The target is a thioesterase from Desulfuromonadales.

Target sequence: MNLYFRLIWMILRVWFLRRKTALTETFRRPFRALPTDCDINLHLTNGRYFSLLDIARIEHLARMKMIGPLLKRRWLPVLNATEITFIRPVAPLSRFDIATRIITWDDKYLYMEQRFETPGTLHAVSLARAAFVCRGELVPPAMVAQLAGHTGEAPPRPDIVGGWHALLKDKKEHFSASAASGKQAR

Starting nanobody, numbered sequentially along the chain: EVQLVESGGGVVQPGGSLRLSCAASGFTTGDSSVYWYRQAAGIERELIASILRDGAIFYADSVKGRFTISRDNSENTMYLQMNSLRAEDTGLYYCVKQRYDDWRRFGLEFYHHWGQGTLVTVSS

A model of the two together, with the target as the first chain:
Amino acid sequence: MNLYFRLIWMILRVWFLRRKTALTETFRRPFRALPTDCDINLHLTNGRYFSLLDIARIEHLARMKMIGPLLKRRWLPVLNATEITFIRPVAPLSRFDIATRIITWDDKYLYMEQRFETPGTLHAVSLARAAFVCRGELVPPAMVAQLAGHTGEAPPRPDIVGGWHALLKDKKEHFSASAASGKQAR
Amino acid sequence: EVQLVESGGGVVQPGGSLRLSCAASGFTTGDSSVYWYRQAAGIERELIASILRDGAIFYADSVKGRFTISRDNSENTMYLQMNSLRAEDTGLYYCVKQRYDDWRRFGLEFYHHWGQGTLVTVSS
């Protein structure tokens, strides 16, 4: 319930801004670590990191002026995979930013980088892989990029995305083989 | 069984035109999104045009204004009209349909059914 109010307020606030964030541009979203965001050890809980990442991703879409066009077309973003590396804890009441950018895309997925930062300090780094779907079918990321005003090809795949892609492929193979011990994988 | 058969490739001079066809079986083109990809030698496949099931159309910047995607649902066939062809348009052209593969353990995976491809060569 509280998350819904934050999202609605953010969308309303951003709706009237003139500046449009470019698809691959970094958008920095400020946050404050509330006491309710922390565990009894006075650190931001691991689950809360993912909730704040969700808010930052949705605001990045809003700053690209994509919310209206996506709703009109019924193109739904679906988070396919995400990971996080924790580096330094975020203390209660501290102010920090989540810096979000779309790194690249392929024929199926868009890849995003998100960083938790305070001045001079990196607290966490996350990668996310998302698809857009419409009525059960994939919307090619190139179409999403064109809708966002991007011209040209996707940026070259960075090594960290290539490595993560390979890991996700290995995980799929490993667990598909395990799950299919009595059934053939398709 | 889903099958896609491309035809209409060939050798053409720069500035010329070709019309590619994709005959579909095992699904109805009006009920699915369909795509054209191309692959030049040594390069990854590139999405060049698509038509979604709701009629939304996409063209890559490299072909916009020169290529036209269409479909004829009565013939269950998709077309790619290629005009003002250039040497850089040379490659293997694939007709593609999405396949959804969900094995629930790792979330959704998206796959495509691919045709065999039809070769387009633009040279003097």

Nothing here is measured in the laboratory: the structures and all effects on binding are computed predictions.

## Round 1: L108->Q

What does L108->Q do to complex formation? It is predicted to have little effect, and the starting design remains the parent. In the binder's CDR3, leucine rests against target V78 and makes a backbone hydrogen bond to target N80. Glutamine keeps only the bond, suggesting that this hydrophobic contact is dispensable.

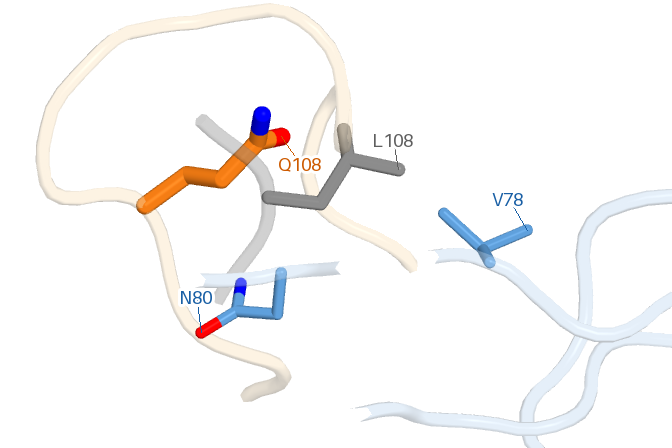
L108->Q, with the old side chain gray, the new one orange and target V78 and N80 blue. Here and below, any dashes link polar atoms that lie close in one sampled model; only those that persist from model to model count as bonds in the text.

## Round 2: S33->K

Does S33->K improve binding? No, predicted binding is far worse, and the mutation is dropped. This CDR1 serine hydrogen-bonds to target E137 through both backbone and side chain. Lysine might seem a good partner for glutamate, but the mutant cannot be placed reliably on the target, perhaps because a long side chain lacks room.

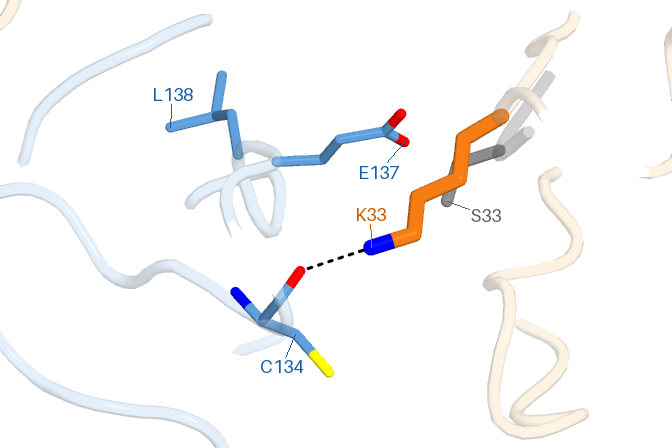
S33->K beside target C134, E137 and L138.

## Round 3: F58->Q, W103->D, F110->K

Would F58->Q, W103->D and F110->K strengthen the binder's grip? No, the modelled grip is much weaker, and the parent stays. In CDR2, F58 covers target A142, M143 and Q146. In CDR3, F110 nestles among target K108, Y109, A131, V133 and L138, while W103 has no lasting contact. No dependable bound arrangement emerges for the mutant. Polar replacements probably suit these largely nonpolar patches poorly, though no single mutation can be blamed.

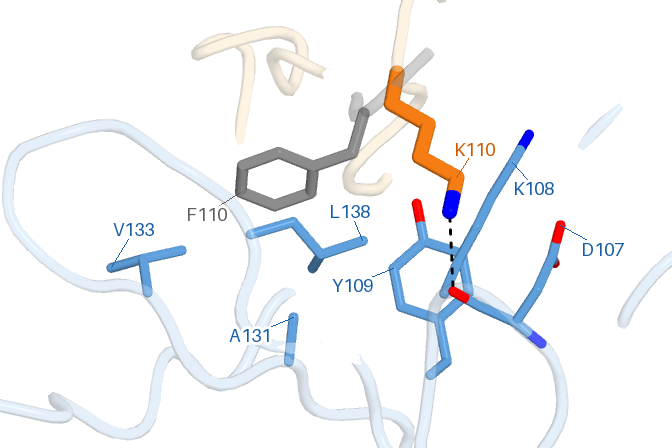
F110->K among target K108, Y109, A131, V133 and L138.

## Round 4: S32->K

Does S32->K strengthen the hold on the target? No, predicted binding stays roughly where it is, so serine is retained. Both residues merely graze target E137 from CDR1, and the added positive charge gains no salt bridge.

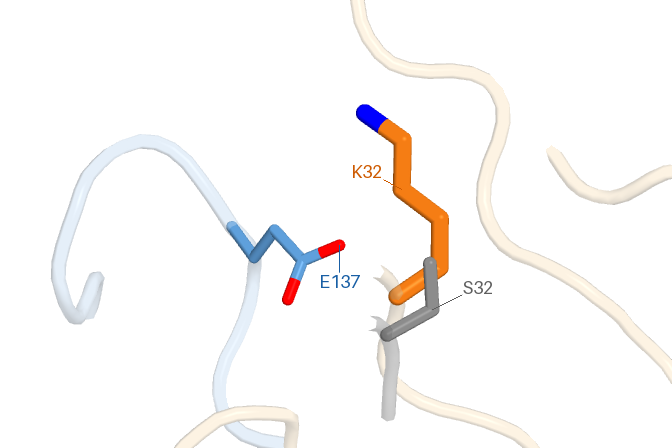
S32->K near target E137.

## Round 5: F106->L

Is F106->L a favourable change for binding? It is predicted to be neutral and is not kept. The CDR3 ring lies against target K171 and K172, whereas leucine finds no regular partner. Contact with these flexible lysines apparently adds little at this position.

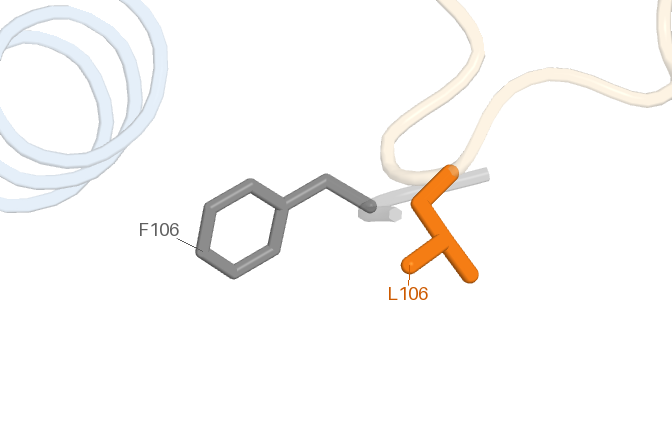
F106->L, with the old binder overlaid on the new pose and no target residue close enough to draw.

## Round 6: H112->F

How does H112->F affect complex formation? Complex formation is predicted to be favoured, and this design becomes the parent. The CDR3 histidine only brushes target D107, K108 and L138, while phenylalanine settles against K108. A nonpolar ring plausibly suits that lysine's hydrocarbon stem. The gain comes despite binder Q98 losing its packing with target L138, and binder L108 its backbone bond to target N80.

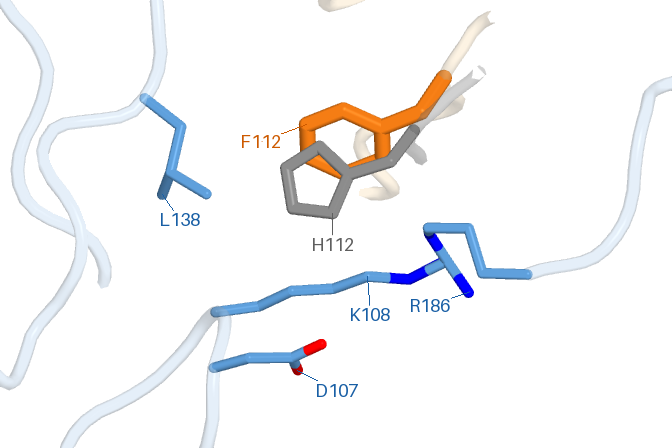
H112->F beside target D107, K108 and L138.

## Round 7: F110->T

Does F110->T improve binding? No, computed binding is far worse, so phenylalanine stays. Threonine still reaches target K108 and L138, but loses target Y109, A131 and V133 and the backbone bond to K108. Nearby contacts rearrange, and a new salt bridge from binder K97 to target E137 does not compensate. The site seems to need a large hydrophobic side chain.

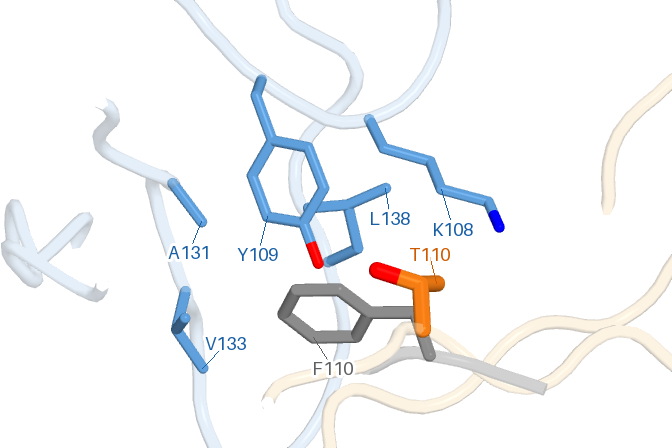
F110->T among target K108, Y109, A131, V133 and L138.

## Round 8: R53->I, I57->T, L108->Y

Would R53->I, I57->T and L108->Y tighten the grip? No, they are expected to weaken it and are discarded. In CDR2, isoleucine gives up R53's hydrogen bond to the target R135 backbone and most of its contact with target R135 and E137. Threonine loses I57's faint touch on target M143. Tyrosine at 108 keeps leucine's packing against target V78 and N80, adding a backbone bond to N80. The CDR2 losses could be responsible, but this round cannot separate the three.

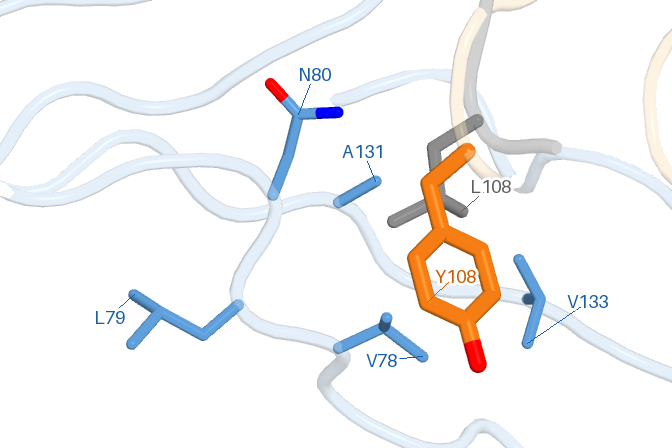
L108->Y near target V78, L79 and N80.

## Round 9: L52->I, A56->S, F58->Y

Do L52->I, A56->S and F58->Y strengthen the hold? Yes, predicted binding is stronger, and all three CDR2 mutations enter the parent. Isoleucine keeps leucine's contacts with target W75, V139 and M143 and adds P140. Position 56 still skims target W75 and M143, and tyrosine covers the same patch as phenylalanine.

Elsewhere, binder Y37 gains a hydrogen bond to target D107, while binder D54 bonds to target W75 and meets C134. The loop may sit more snugly, though the credit belongs to the set.

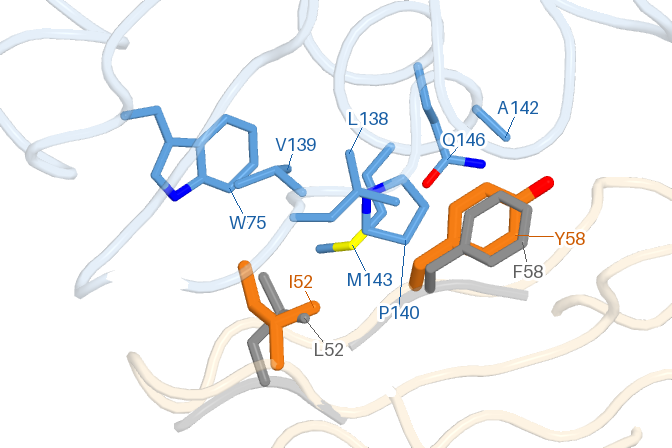
L52->I and F58->Y against target W75, V139, P140, A142, M143 and Q146.

## Round 10: R53->I

Is R53->I alone favourable for binding? The prediction is neutral, and the parent is unchanged. Arginine's hydrogen bond to the target R135 backbone and salt bridge with target E137 disappear, as does binder Y37's bond to target D107. Isoleucine lies against target C134, R135 and E137, so nonpolar packing may offset the polar losses.

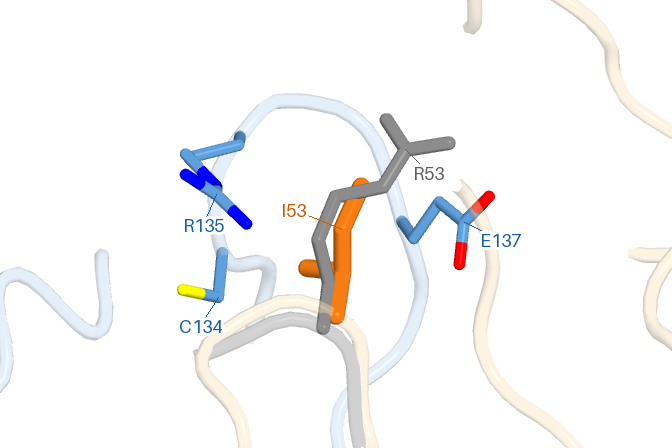
R53->I beside target C134, R135 and E137.

## Round 11: V34->L, I57->T, R99->Q

What do V34->L, I57->T and R99->Q do to complex formation? They are predicted to disfavour it and are left behind. Positions 34 in CDR1 and 99 in CDR3 have no consistent target contact before or after, and 57 stays at the fringe of target M143. The contacts do not explain the decline.

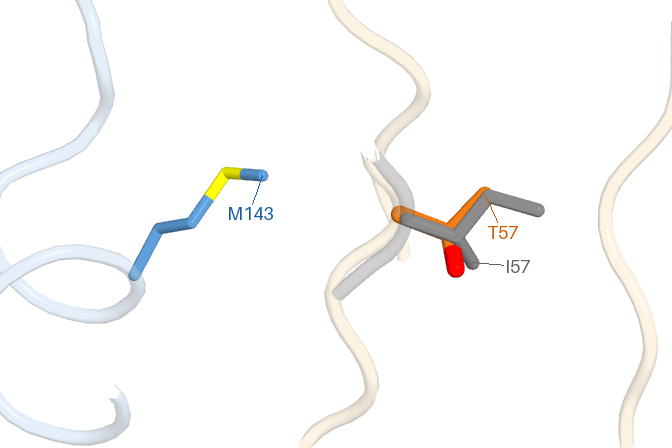
I57->T near target M143.

## Round 12: Y100->R

Does Y100->R improve binding? No, it is modelled as roughly neutral, and tyrosine stays. This CDR3 residue only grazes target R135, G136 and E137, whereas arginine forms a salt bridge with E137. Other polar contacts appear, but binder Q98 and F112 lose their packing with target L138, possibly cancelling the benefit.

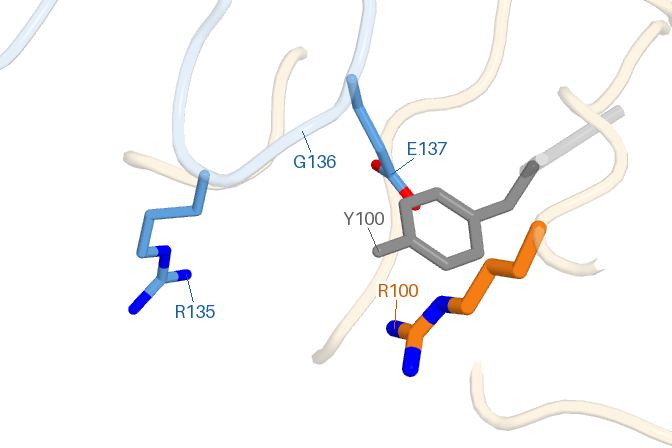
Y100->R beside target R135, G136 and E137.

## Round 13: S56->F

Would S56->F strengthen the grip? No, the predicted grip weakens sharply, and the mutation is rejected. Serine hardly reaches target W75 and M143, while phenylalanine spreads across both and target R73, Q146 and L147. However, binder I52 loses target V139, binder D54 loses target C134, and binder Y37 loses its bond to target D107. The bulky ring may prise its neighbours out of better positions.

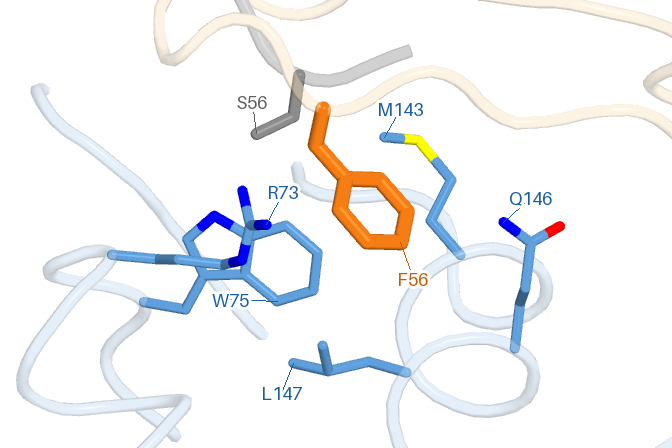
S56->F against target R73, W75, M143, Q146 and L147.

## Round 14: S33->T, Q98->S, L108->Y

Do S33->T, Q98->S and L108->Y strengthen the hold? No, computed binding is about level, and the parent stands. Position 33 trades its bonds to target E137 for one to the L138 backbone and contact with P140. In CDR3, serine at 98 still touches target L138 but loses glutamine's bond to it and its contact with E137. Tyrosine at 108 leans on target V78 and V133, losing the backbone bond to target Y109. With further shifts elsewhere, gains and losses appear to balance.

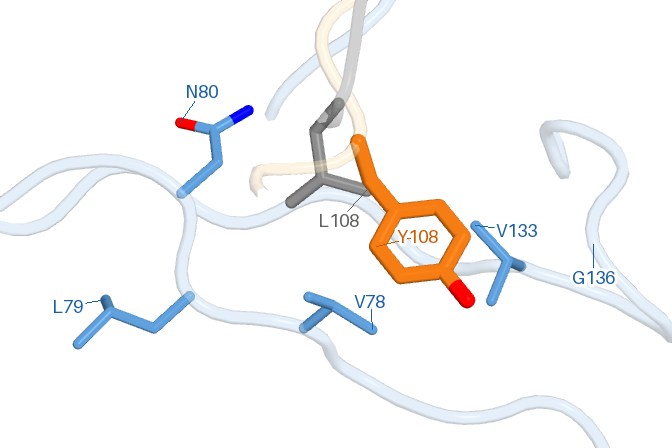
L108->Y near target V78, N80 and V133.

## Round 15: S33->K

Is S33->K favourable in the current parent? No, it is predicted to be strongly unfavourable and is dropped again. Lysine touches target E137 but loses both of serine's hydrogen bonds and makes no salt bridge. The binder shifts, and its L108 no longer rests on target N80, consistent with crowding at position 33.

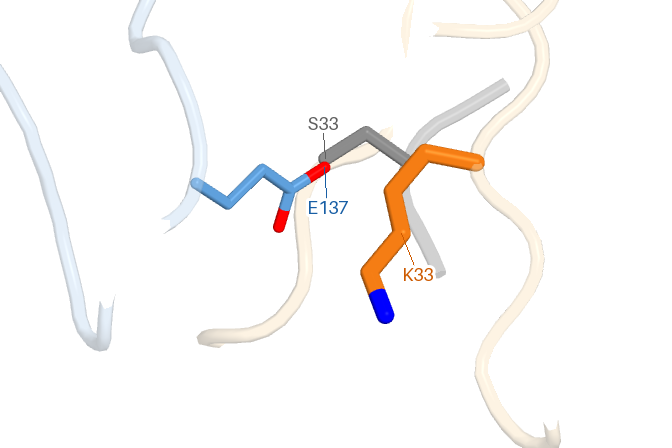
S33->K beside target E137.

## Round 16: S33->T

How does S33->T alone affect complex formation? It is expected to leave it essentially unaffected, so serine remains. Threonine preserves both hydrogen bonds to target E137, although binder Q98 loses its packing with target L138. A small side chain bearing a hydroxyl seems to be what fits.

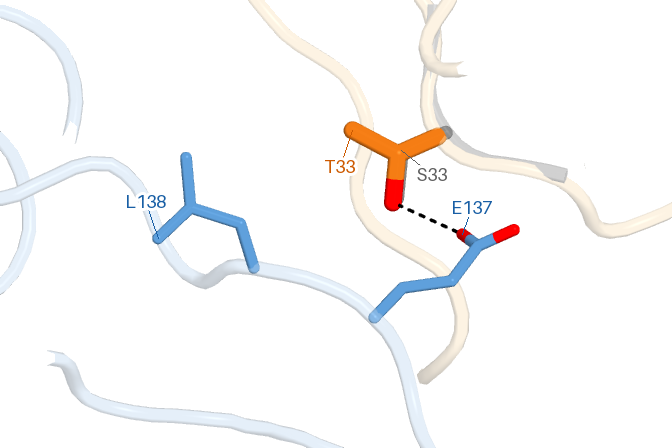
S33->T beside target E137 and L138.

## Round 17: R53->V, Y58->F, E109->D

Do R53->V, Y58->F and E109->D improve binding? No, their predicted effect is roughly neutral, and none is adopted. Valine exchanges arginine's polar bonds for packing against target C134 and R135. Phenylalanine still covers target A142, M143 and Q146, and aspartate in CDR3 keeps glutamate's salt bridge with target K172. Conserving the ring and the charge probably limits the disturbance.

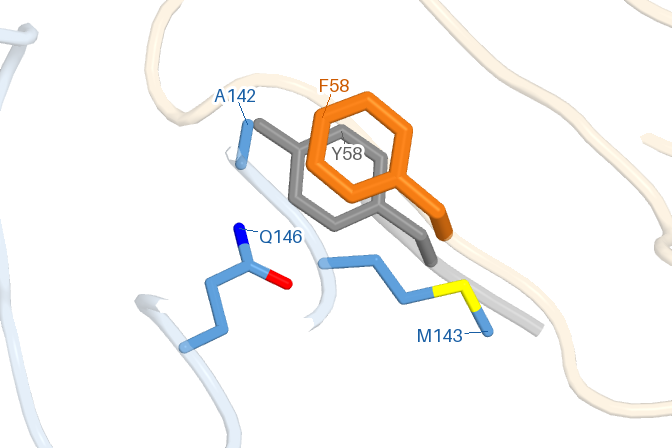
Y58->F against target A142, M143 and Q146.

## Round 18: I52->M, D54->T, W103->L

Would I52->M, D54->T and W103->L tighten the grip? No, the modelled grip is weaker, and the parent is kept. Methionine retains target V139 and M143 but loses W75 and P140. Threonine lacks D54's hydrogen bond to target W75 and only skims C134. Leucine gives up the contacts that W103 makes in this parent with target L76, V78 and G136. Any of these losses could contribute.

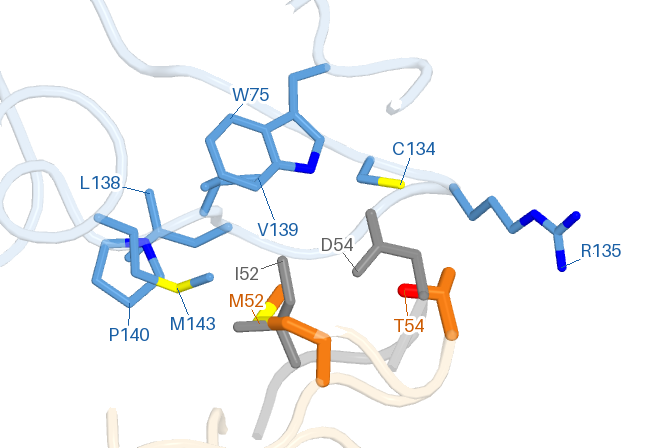
I52->M and D54->T near target W75, C134, V139, P140 and M143.

## What does this target want from a binder?

The best design comes from round 9 and carries L52->I, A56->S, F58->Y and H112->F. It is predicted to bind far better than the start, with moderate confidence in the modelled interface.

Final sequence: EVQLVESGGGVVQPGGSLRLSCAASGFTTGDSSVYWYRQAAGIERELIASIIRDGSIYYADSVKGRFTISRDNSENTMYLQMNSLRAEDTGLYYCVKQRYDDWRRFGLEFYFHWGQGTLVTVSS

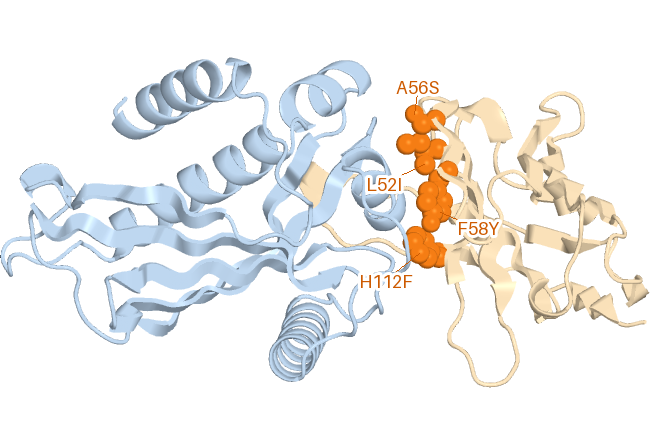
The whole final complex, with the target pale blue, the binder pale orange and the mutated side chains as orange spheres.

The predictions favour hydrophobic coverage of two target patches. In CDR3, F110 fills the site formed by target K108, Y109, A131, V133 and L138, with a second ring, F112, alongside. In CDR2, I52 and an aromatic residue at 58 cover target W75, V139, P140, A142 and M143, supported by D54's hydrogen bond, although these positions are tested only in combinations. Target E137 is best met by serine or threonine at binder position 33.

Binder positions 32, 53, 100, 106 and 108 appear more tolerant. The predictions argue against lysine at 33, a bulky ring at 56 and a small or polar residue at 110. I57->T is suspect, appearing in two losing sets but never alone. Extra contacts bring no predicted gain when they come at too great a cost to the existing fit.